# Fitting a Nanobody to a CUB Domain

A site made of a β-strand and its neighbouring loops poses a mixed chemical problem. Backbone groups need hydrogen-bond partners when water is displaced, while nonpolar side chains need a surface of matching shape. Here that site lies on a CUB domain of human CUB and sushi domain-containing protein 1, and the binder is a nanobody. All structures and outcomes below are computed predictions, with no binding measured.

Target sequence: CGSNLRGPSGVITSPNYPVQYEDNAHCVWVITTTDPDKVIKLAFEEFELERGYDTLTVGDAGKVGDTRSVLYVLTGSSVPDLIVSMSNQMWLHLQSDDSIGSPGFKAVYQEI

Starting nanobody: QVQLVESGGGMVQPGGSLRLSCAASGFTFSGYFMAWVRRAPGKGPEWVSTILPGSAITYYADSVKGRFTISRDNAKNTLYLQMNSLKPEDTALYYCARADGGIRIGSIEYFDYWGQGTQVTVSS

Predicted structure:
Amino acid sequence: CGSNLRGPSGVITSPNYPVQYEDNAHCVWVITTTDPDKVIKLAFEEFELERGYDTLTVGDAGKVGDTRSVLYVLTGSSVPDLIVSMSNQMWLHLQSDDSIGSPGFKAVYQEI
Amino acid sequence: QVQLVESGGGMVQPGGSLRLSCAASGFTFSGYFMAWVRRAPGKGPEWVSTILPGSAITYYADSVKGRFTISRDNAKNTLYLQMNSLKPEDTALYYCARADGGIRIGSIEYFDYWGQGTQVTVSS
Repeated sequence: CGSNLRGPSGVITSPNYPVQYEDNAHCVWVITTTDPDKVIKLAFEEFELERGYDTLTVGDAGKVGDTRSVLYVLTGSSVPDLIVSMSNQMWLHLQSDDSIGSPGFKAVYQEI
Repeated sequence: QVQLVESGGGMVQPGGSLRLSCAASGFTFSGYFMAWVRRAPGKGPEWVSTILPGSAITYYADSVKGRFTISRDNAKNTLYLQMNSLKPEDTALYYCARADGGIRIGSIEYFDYWGQGTQVTVSS
């Protein structure tokens, strides 16, 4: 699950949204702008992950899993605030545990 | 009622070490991101370190990386900060904080509950 995405805009949902994402998910999305001088704006419309067990990590450019590029680590059911990358790439990493999943998330991105 | 109570502060010489503790009650400790934030005299709050639930993933401010270690004991509902190689710049009131909904690295905007703080003074 996951994909490589390009601007100028698009939609990302967790797998099986809005029913429930699977246990032990490891999904990666990488968004790259069409204009290298622009950045990514990410806005969440819906967000529900199992608090403390499941996370959506959002990073700025670089290698997925590199903690030096992490901007946010998100969990729980509060819809996150708008996220803006500092570079022309943004990555998202959904990681779920062996617990029962939740509906997941729906986000829209736009290069700006 | 959410309570966070810090302890372990004190006075220490440069190069010394201290271990801070934060006792948590009133919520399911193991399910929350926990953090240390400090406030130096005359300055605003500065994020120091965050630890995710499950205790394996940690983040640190550049100013403390390699010298401080955050840890947690979910069975005892306790958060820790081991501070080594202390510098005068580390002098501050250190707060234990609970995150709501996640964290933004380098920011304090996601913390919904804070303790009273424990004073750390590093002076020669």

Residues are numbered sequentially along each chain, not by an antibody scheme. The binder's CDR3 loop makes backbone hydrogen bonds with target Leu71, Val73 and Thr75, and its Asp100 forms a salt bridge with target Arg51. Each variant is made from the current lead, initially the starting nanobody, and compared with it.

## The Target's Val70 Patch and Arg51 Loop

Against the current lead, Y59H+I105Q is predicted to give a far poorer binder. Binder Tyr59 originally rests on target Thr67, Val70 and Val73, while binder Ile105 covers target Val70 and Leu71. The variant cannot be placed reliably, so its contacts are unknown. More polar side chains plausibly suit this largely nonpolar patch badly, but neither mutation can be blamed alone.

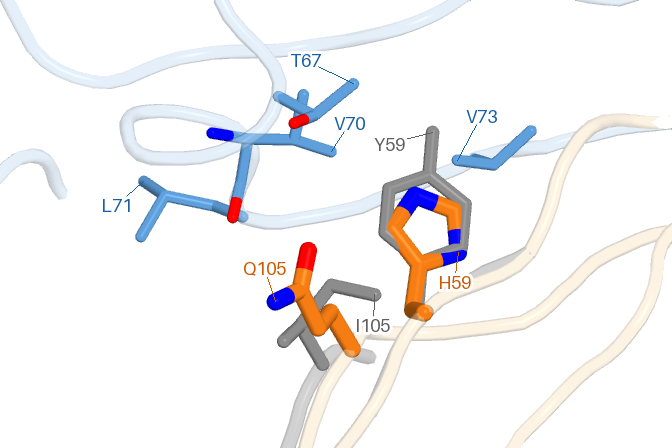
Y59H+I105Q is overlaid on the earlier pose beside target Thr67, Val70, Leu71 and Val73, with old side chains gray, new ones orange and target residues blue. Only one of the repeated predictions is pictured each time, with dashes for its possible hydrogen bonds; the discussion ignores those that don't recur across predictions.

For G31L+G54R, the predicted verdict is a gain, and this variant becomes the lead. Binder Gly31 only grazes the target, and Gly54 makes no lasting contact. Now Leu31 lies against target Arg51 and Tyr53, and Arg54 against target Gly52 and Tyr53. The added coverage apparently outweighs a lost hydrogen bond from binder Arg104 to target Tyr72.

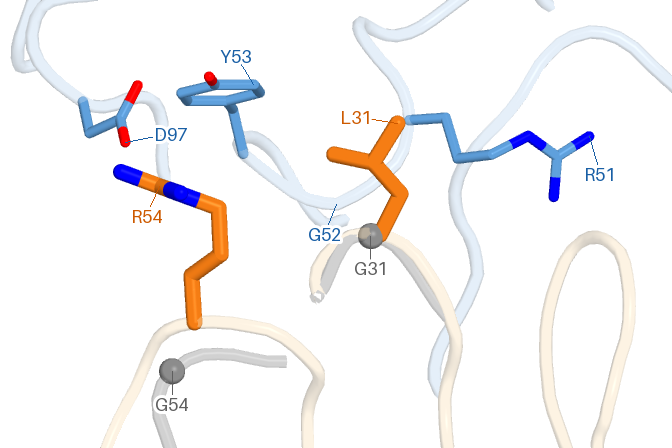
G31L+G54R is shown with target Arg51, Gly52, Tyr53 and Asp97.

If L31T+F33Y is tested, it is expected to fall behind the current lead. Binder Tyr33 keeps phenylalanine's contacts with target Val73 and Thr75, but the shorter Thr31 loses target Tyr53 and scarcely reaches Arg51. That lost packing is the likelier cause, although the new hydroxyl at position 33 may also carry a cost.

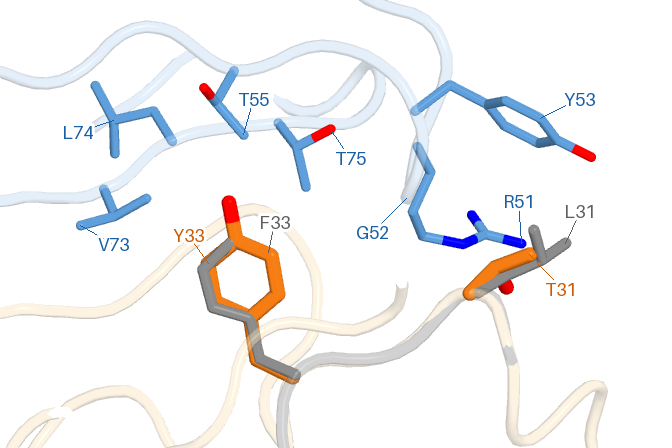
L31T+F33Y is shown with target Arg51, Tyr53, Val73 and Thr75.

## Along the Target's Tyr72 Strand

Introducing Y59R+R104K lowers the predicted affinity. Binder Arg59 retains target Thr67 but gives up Val70 and Val73. Binder Lys104 still meets target Tyr72, while neighbouring Ile103 stops packing against target Val73. Uncovering the valines could explain the loss, though the two mutations are not separated.

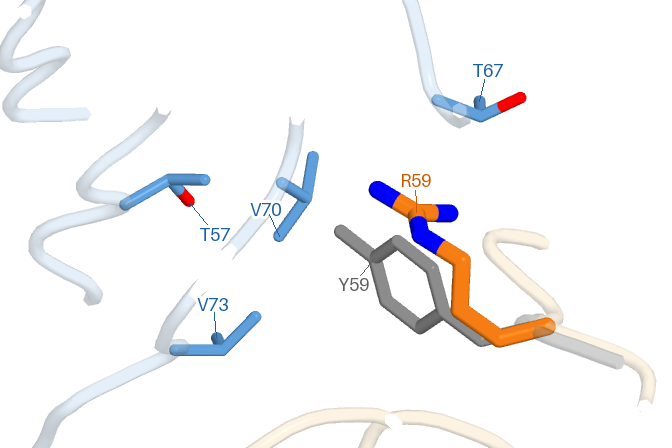
Y59R is shown with target Thr57, Thr67, Val70 and Val73.

Compared with the current lead, I103V is predicted to leave binding about unchanged, and it is not carried forward. Valine loses isoleucine's side-chain contact with target Val73 but keeps the backbone hydrogen bond. The main chain seems to do the important work here.

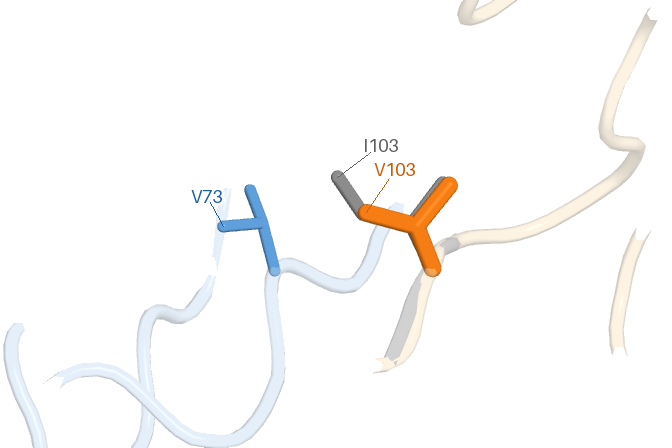
I103V is shown with target Val73.

The computed verdict on Y110F is neutral, so tyrosine stays. Removing the hydroxyl removes a hydrogen bond to target Asp81, while the ring remains on target Tyr72 and also meets Leu74. The changes may cancel, or the bond may be worth little in competition with water.

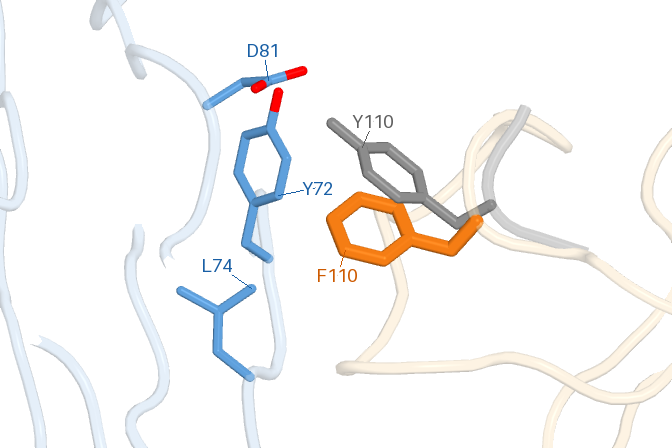
Y110F is shown with target Tyr72, Leu74 and Asp81.

In a test, R104V is expected to finish far behind the current lead. Binder Arg104 lies against target Tyr72, whereas the variant has no dependable binding geometry. A short, β-branched side chain may be unable to reach across the ring as arginine can.

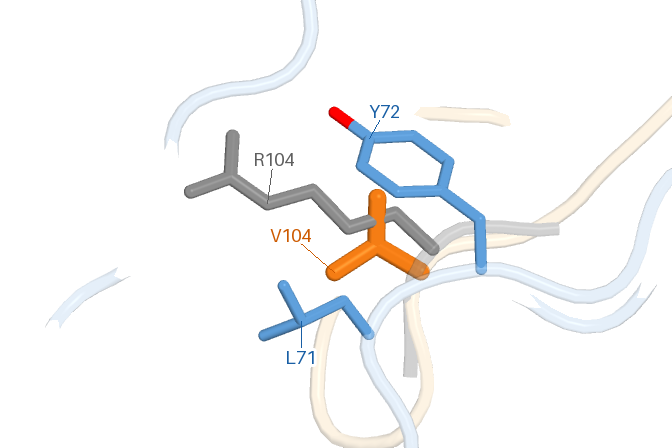
R104V is shown with target Leu71 and Tyr72.

Introducing Y59I sharply lowers the modelled affinity. Where tyrosine spans target Thr67, Val70 and Val73, isoleucine holds no consistent contact. Nonpolar character alone therefore seems insufficient, and the patch probably needs the reach and broad face of the tyrosine ring.

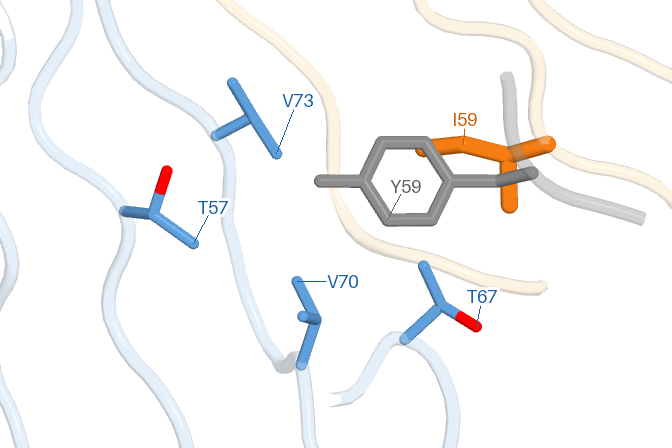
Y59I is shown with target Thr57, Thr67, Val70 and Val73.

Against the current lead, I103V+I108T is predicted to give a comparable binder, and neither mutation is kept. Binder Val103 again preserves only the backbone bond to target Val73. Binder position 108 has no persistent contact as either isoleucine or threonine, which may explain its tolerance.

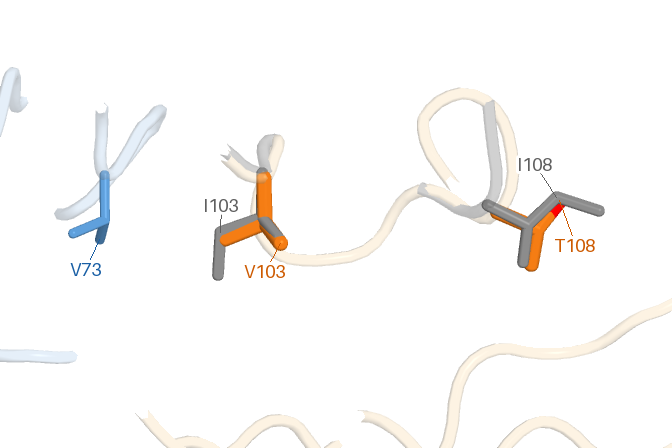
I103V+I108T is shown with target Val73.

## Around Target Gly52 and Tyr53

For P53S, the prediction is a gain, and serine joins the lead. Binder Pro53 simply rests against target Gly52, whereas Ser53 hydrogen-bonds to its backbone. Glycine leaves its backbone accessible, so a small polar partner plausibly suits it. Elsewhere, binder Arg104 regains its hydrogen bond to target Tyr72 and binder Arg54 leaves target Gly52, so the benefit may not be wholly local.

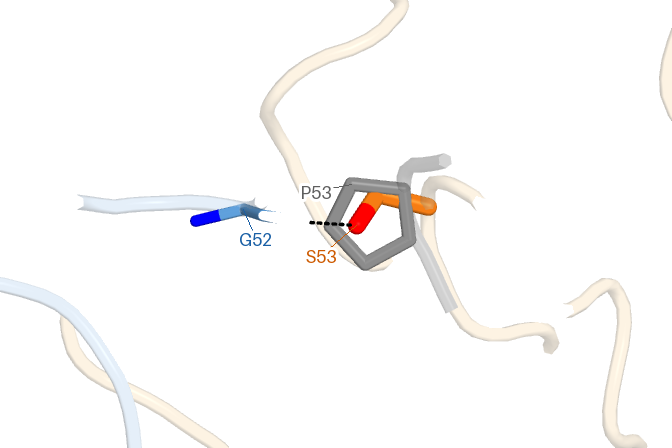
P53S is shown with target Gly52.

If L31G is tested, it is expected to trail the current lead. Leucine's packing against target Arg51 and Tyr53 gives way to glancing contact with Arg51 and Gly52. Because binder Arg54 remains, this reversal isolates a contribution from Leu31, while the separate value of Arg54 stays unknown.

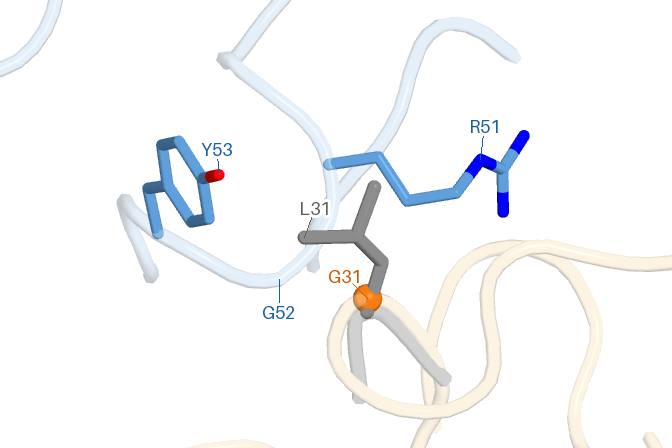
L31G is shown with target Arg51, Gly52 and Tyr53.

Introducing L31W reduces the predicted affinity. Despite its greater size, tryptophan contacts target Arg51 but loses Tyr53. Leucine's advantage over both glycine and tryptophan suggests that this position needs a shape that meets both target residues.

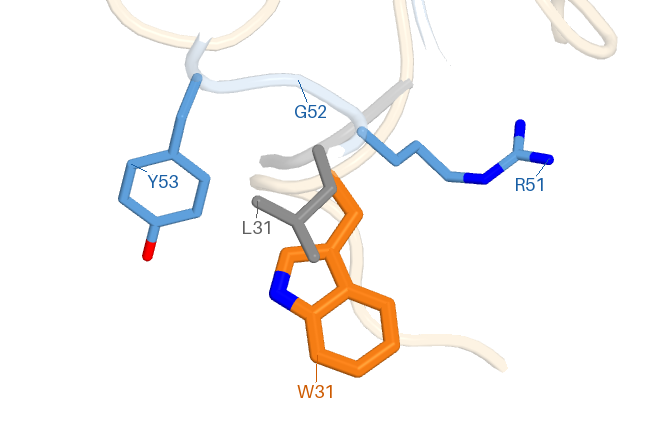
L31W is shown with target Arg51, Gly52 and Tyr53.

## The Target Surface from Tyr72 to Pro80

Relative to the current lead, R104L is predicted to give a poorer binder. Leucine still lies against target Tyr72, but its side chain cannot make arginine's hydrogen bond. The backbone bond from binder Gly101 to target Thr75 also disappears. These losses apparently outweigh relief of a close approach between two negative charges, binder Glu109 and target Asp81.

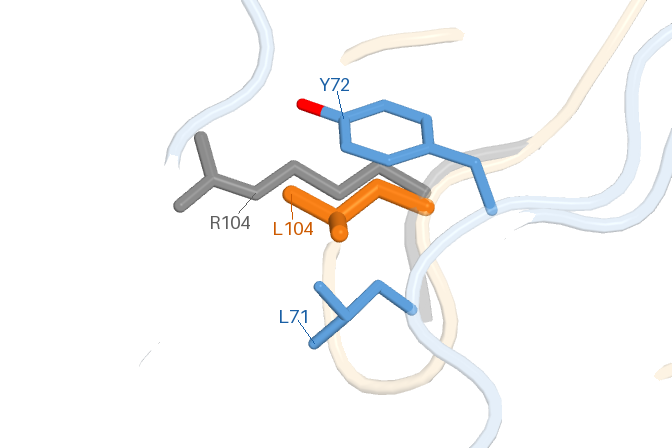
R104L is shown with target Leu71 and Tyr72.

The modelled verdict on G102V is a gain, making this variant the lead. Glycine only skims the target, whereas valine nestles among target Tyr72, Leu74, Ser78, Val79 and Pro80. Filling this largely nonpolar space probably supplies the benefit. Binder Glu109 also no longer sits close to target Asp81, which may help, while binder Ile103 loses its packing against target Val73.

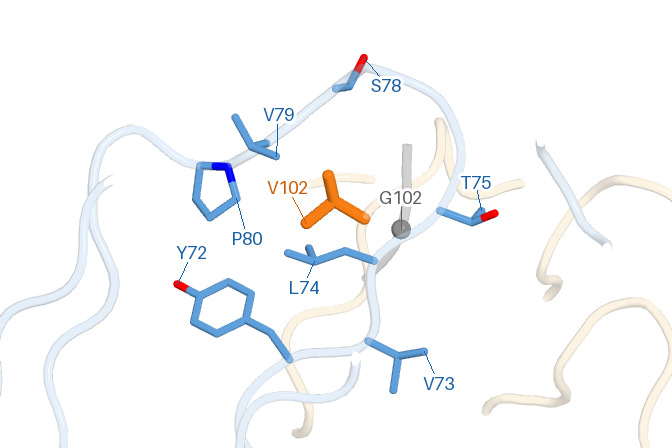
G102V is shown with target Tyr72, Leu74, Ser78, Val79 and Pro80.

Tested in this background, I103V is expected to come out level with the current lead, and isoleucine stays. Both residues now offer only the backbone hydrogen bond to target Val73, so shortening the side chain has little to disturb.

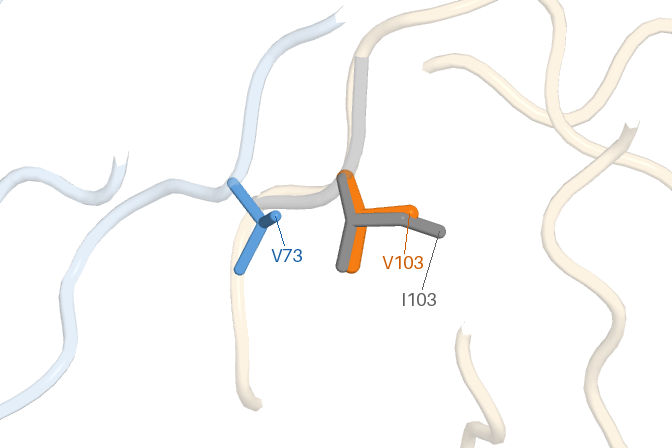
I103V is shown beside target Val73.

Introducing Y32F+F33W greatly lowers the computed affinity. Binder Tyr32 leans on target Arg51, which Phe32 hardly reaches. Binder Trp33 adds target Thr55 and Leu74 to the existing Val73 and Thr75 contacts, yet binder Leu31 loses target Arg51 and binder Val102 loses target Ser78 and Val79. The larger ring may displace its neighbours, but the missing hydroxyl at position 32 could also matter.

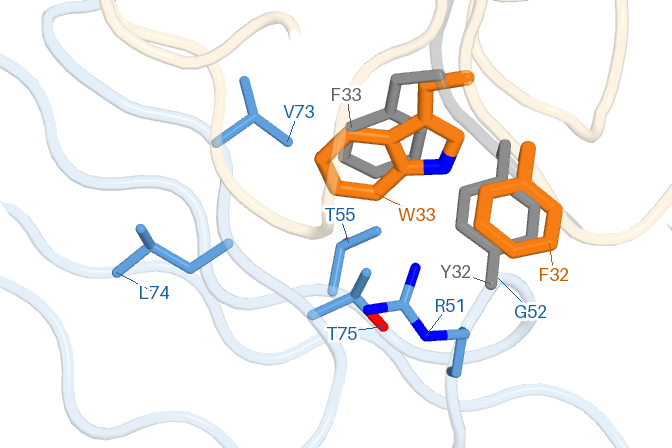
Y32F+F33W is shown with target Arg51, Thr55, Val73, Leu74 and Thr75.

Against the current lead, G101W is predicted to give a far poorer binder. Tryptophan keeps glycine's backbone bond to target Thr75 and adds packing against Thr75, Ser78 and Pro80. Binder Ile103 also regains its packing against target Val73. However, binder Val102 loses target Tyr72 and Ser78, and binder Leu31 loses target Arg51. The added bulk seems to disrupt a better existing fit.

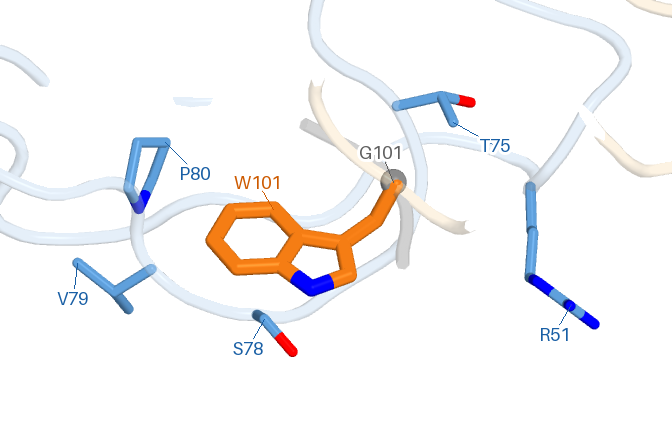
G101W is shown with target Arg51, Thr75, Ser78, Val79 and Pro80.

## The Whole Interface

The best design carries G31L+P53S+G54R+G102V. It is predicted to bind far better than the starting nanobody, and its interface is modelled with confidence.

Final sequence: QVQLVESGGGMVQPGGSLRLSCAASGFTFSLYFMAWVRRAPGKGPEWVSTILSRSAITYYADSVKGRFTISRDNAKNTLYLQMNSLKPEDTALYYCARADGVIRIGSIEYFDYWGQGTQVTVSS

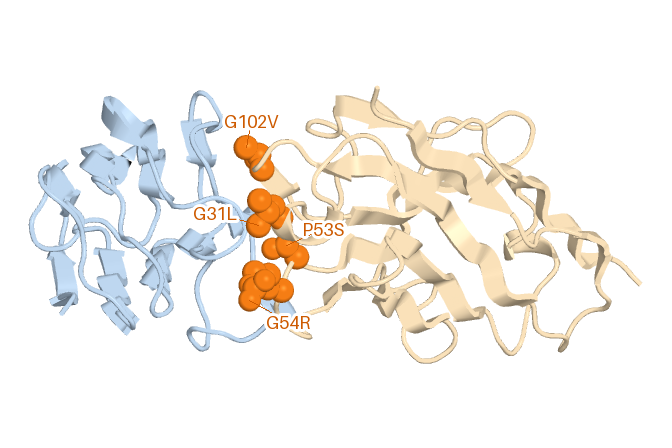
The final complex has the target in pale blue and the binder in pale orange, with side chains that differ from the start as orange spheres.

The predictions favor a binder whose backbone at positions 101, 103 and 105 pairs with target Thr75, Val73 and Leu71. Around these bonds, they favor glycine at 101, a compact nonpolar valine at 102, and a long arginine at 104 against target Tyr72. Binder Tyr59 and Ile105 cover the target's Val70 patch, and binder Phe33 covers target Val73 and Thr75.

At the target's Arg51 loop, the preferred binder residues are a medium-sized leucine at 31 and a hydrogen-bonding serine at 53. Binder Tyr32, Arg54 and the Asp100 salt bridge accompany them, although their individual contributions are untested.

Conservative changes at binder positions 103 and 110 appear tolerated, as does threonine at 108. The predictions argue against giving up the ring at 59, putting shorter nonpolar residues at 104, placing tryptophan at 31 or 101, or combining Phe32 with Trp33. On this target, added bulk appears useful where it fills available space and leaves the main neighbouring contacts intact.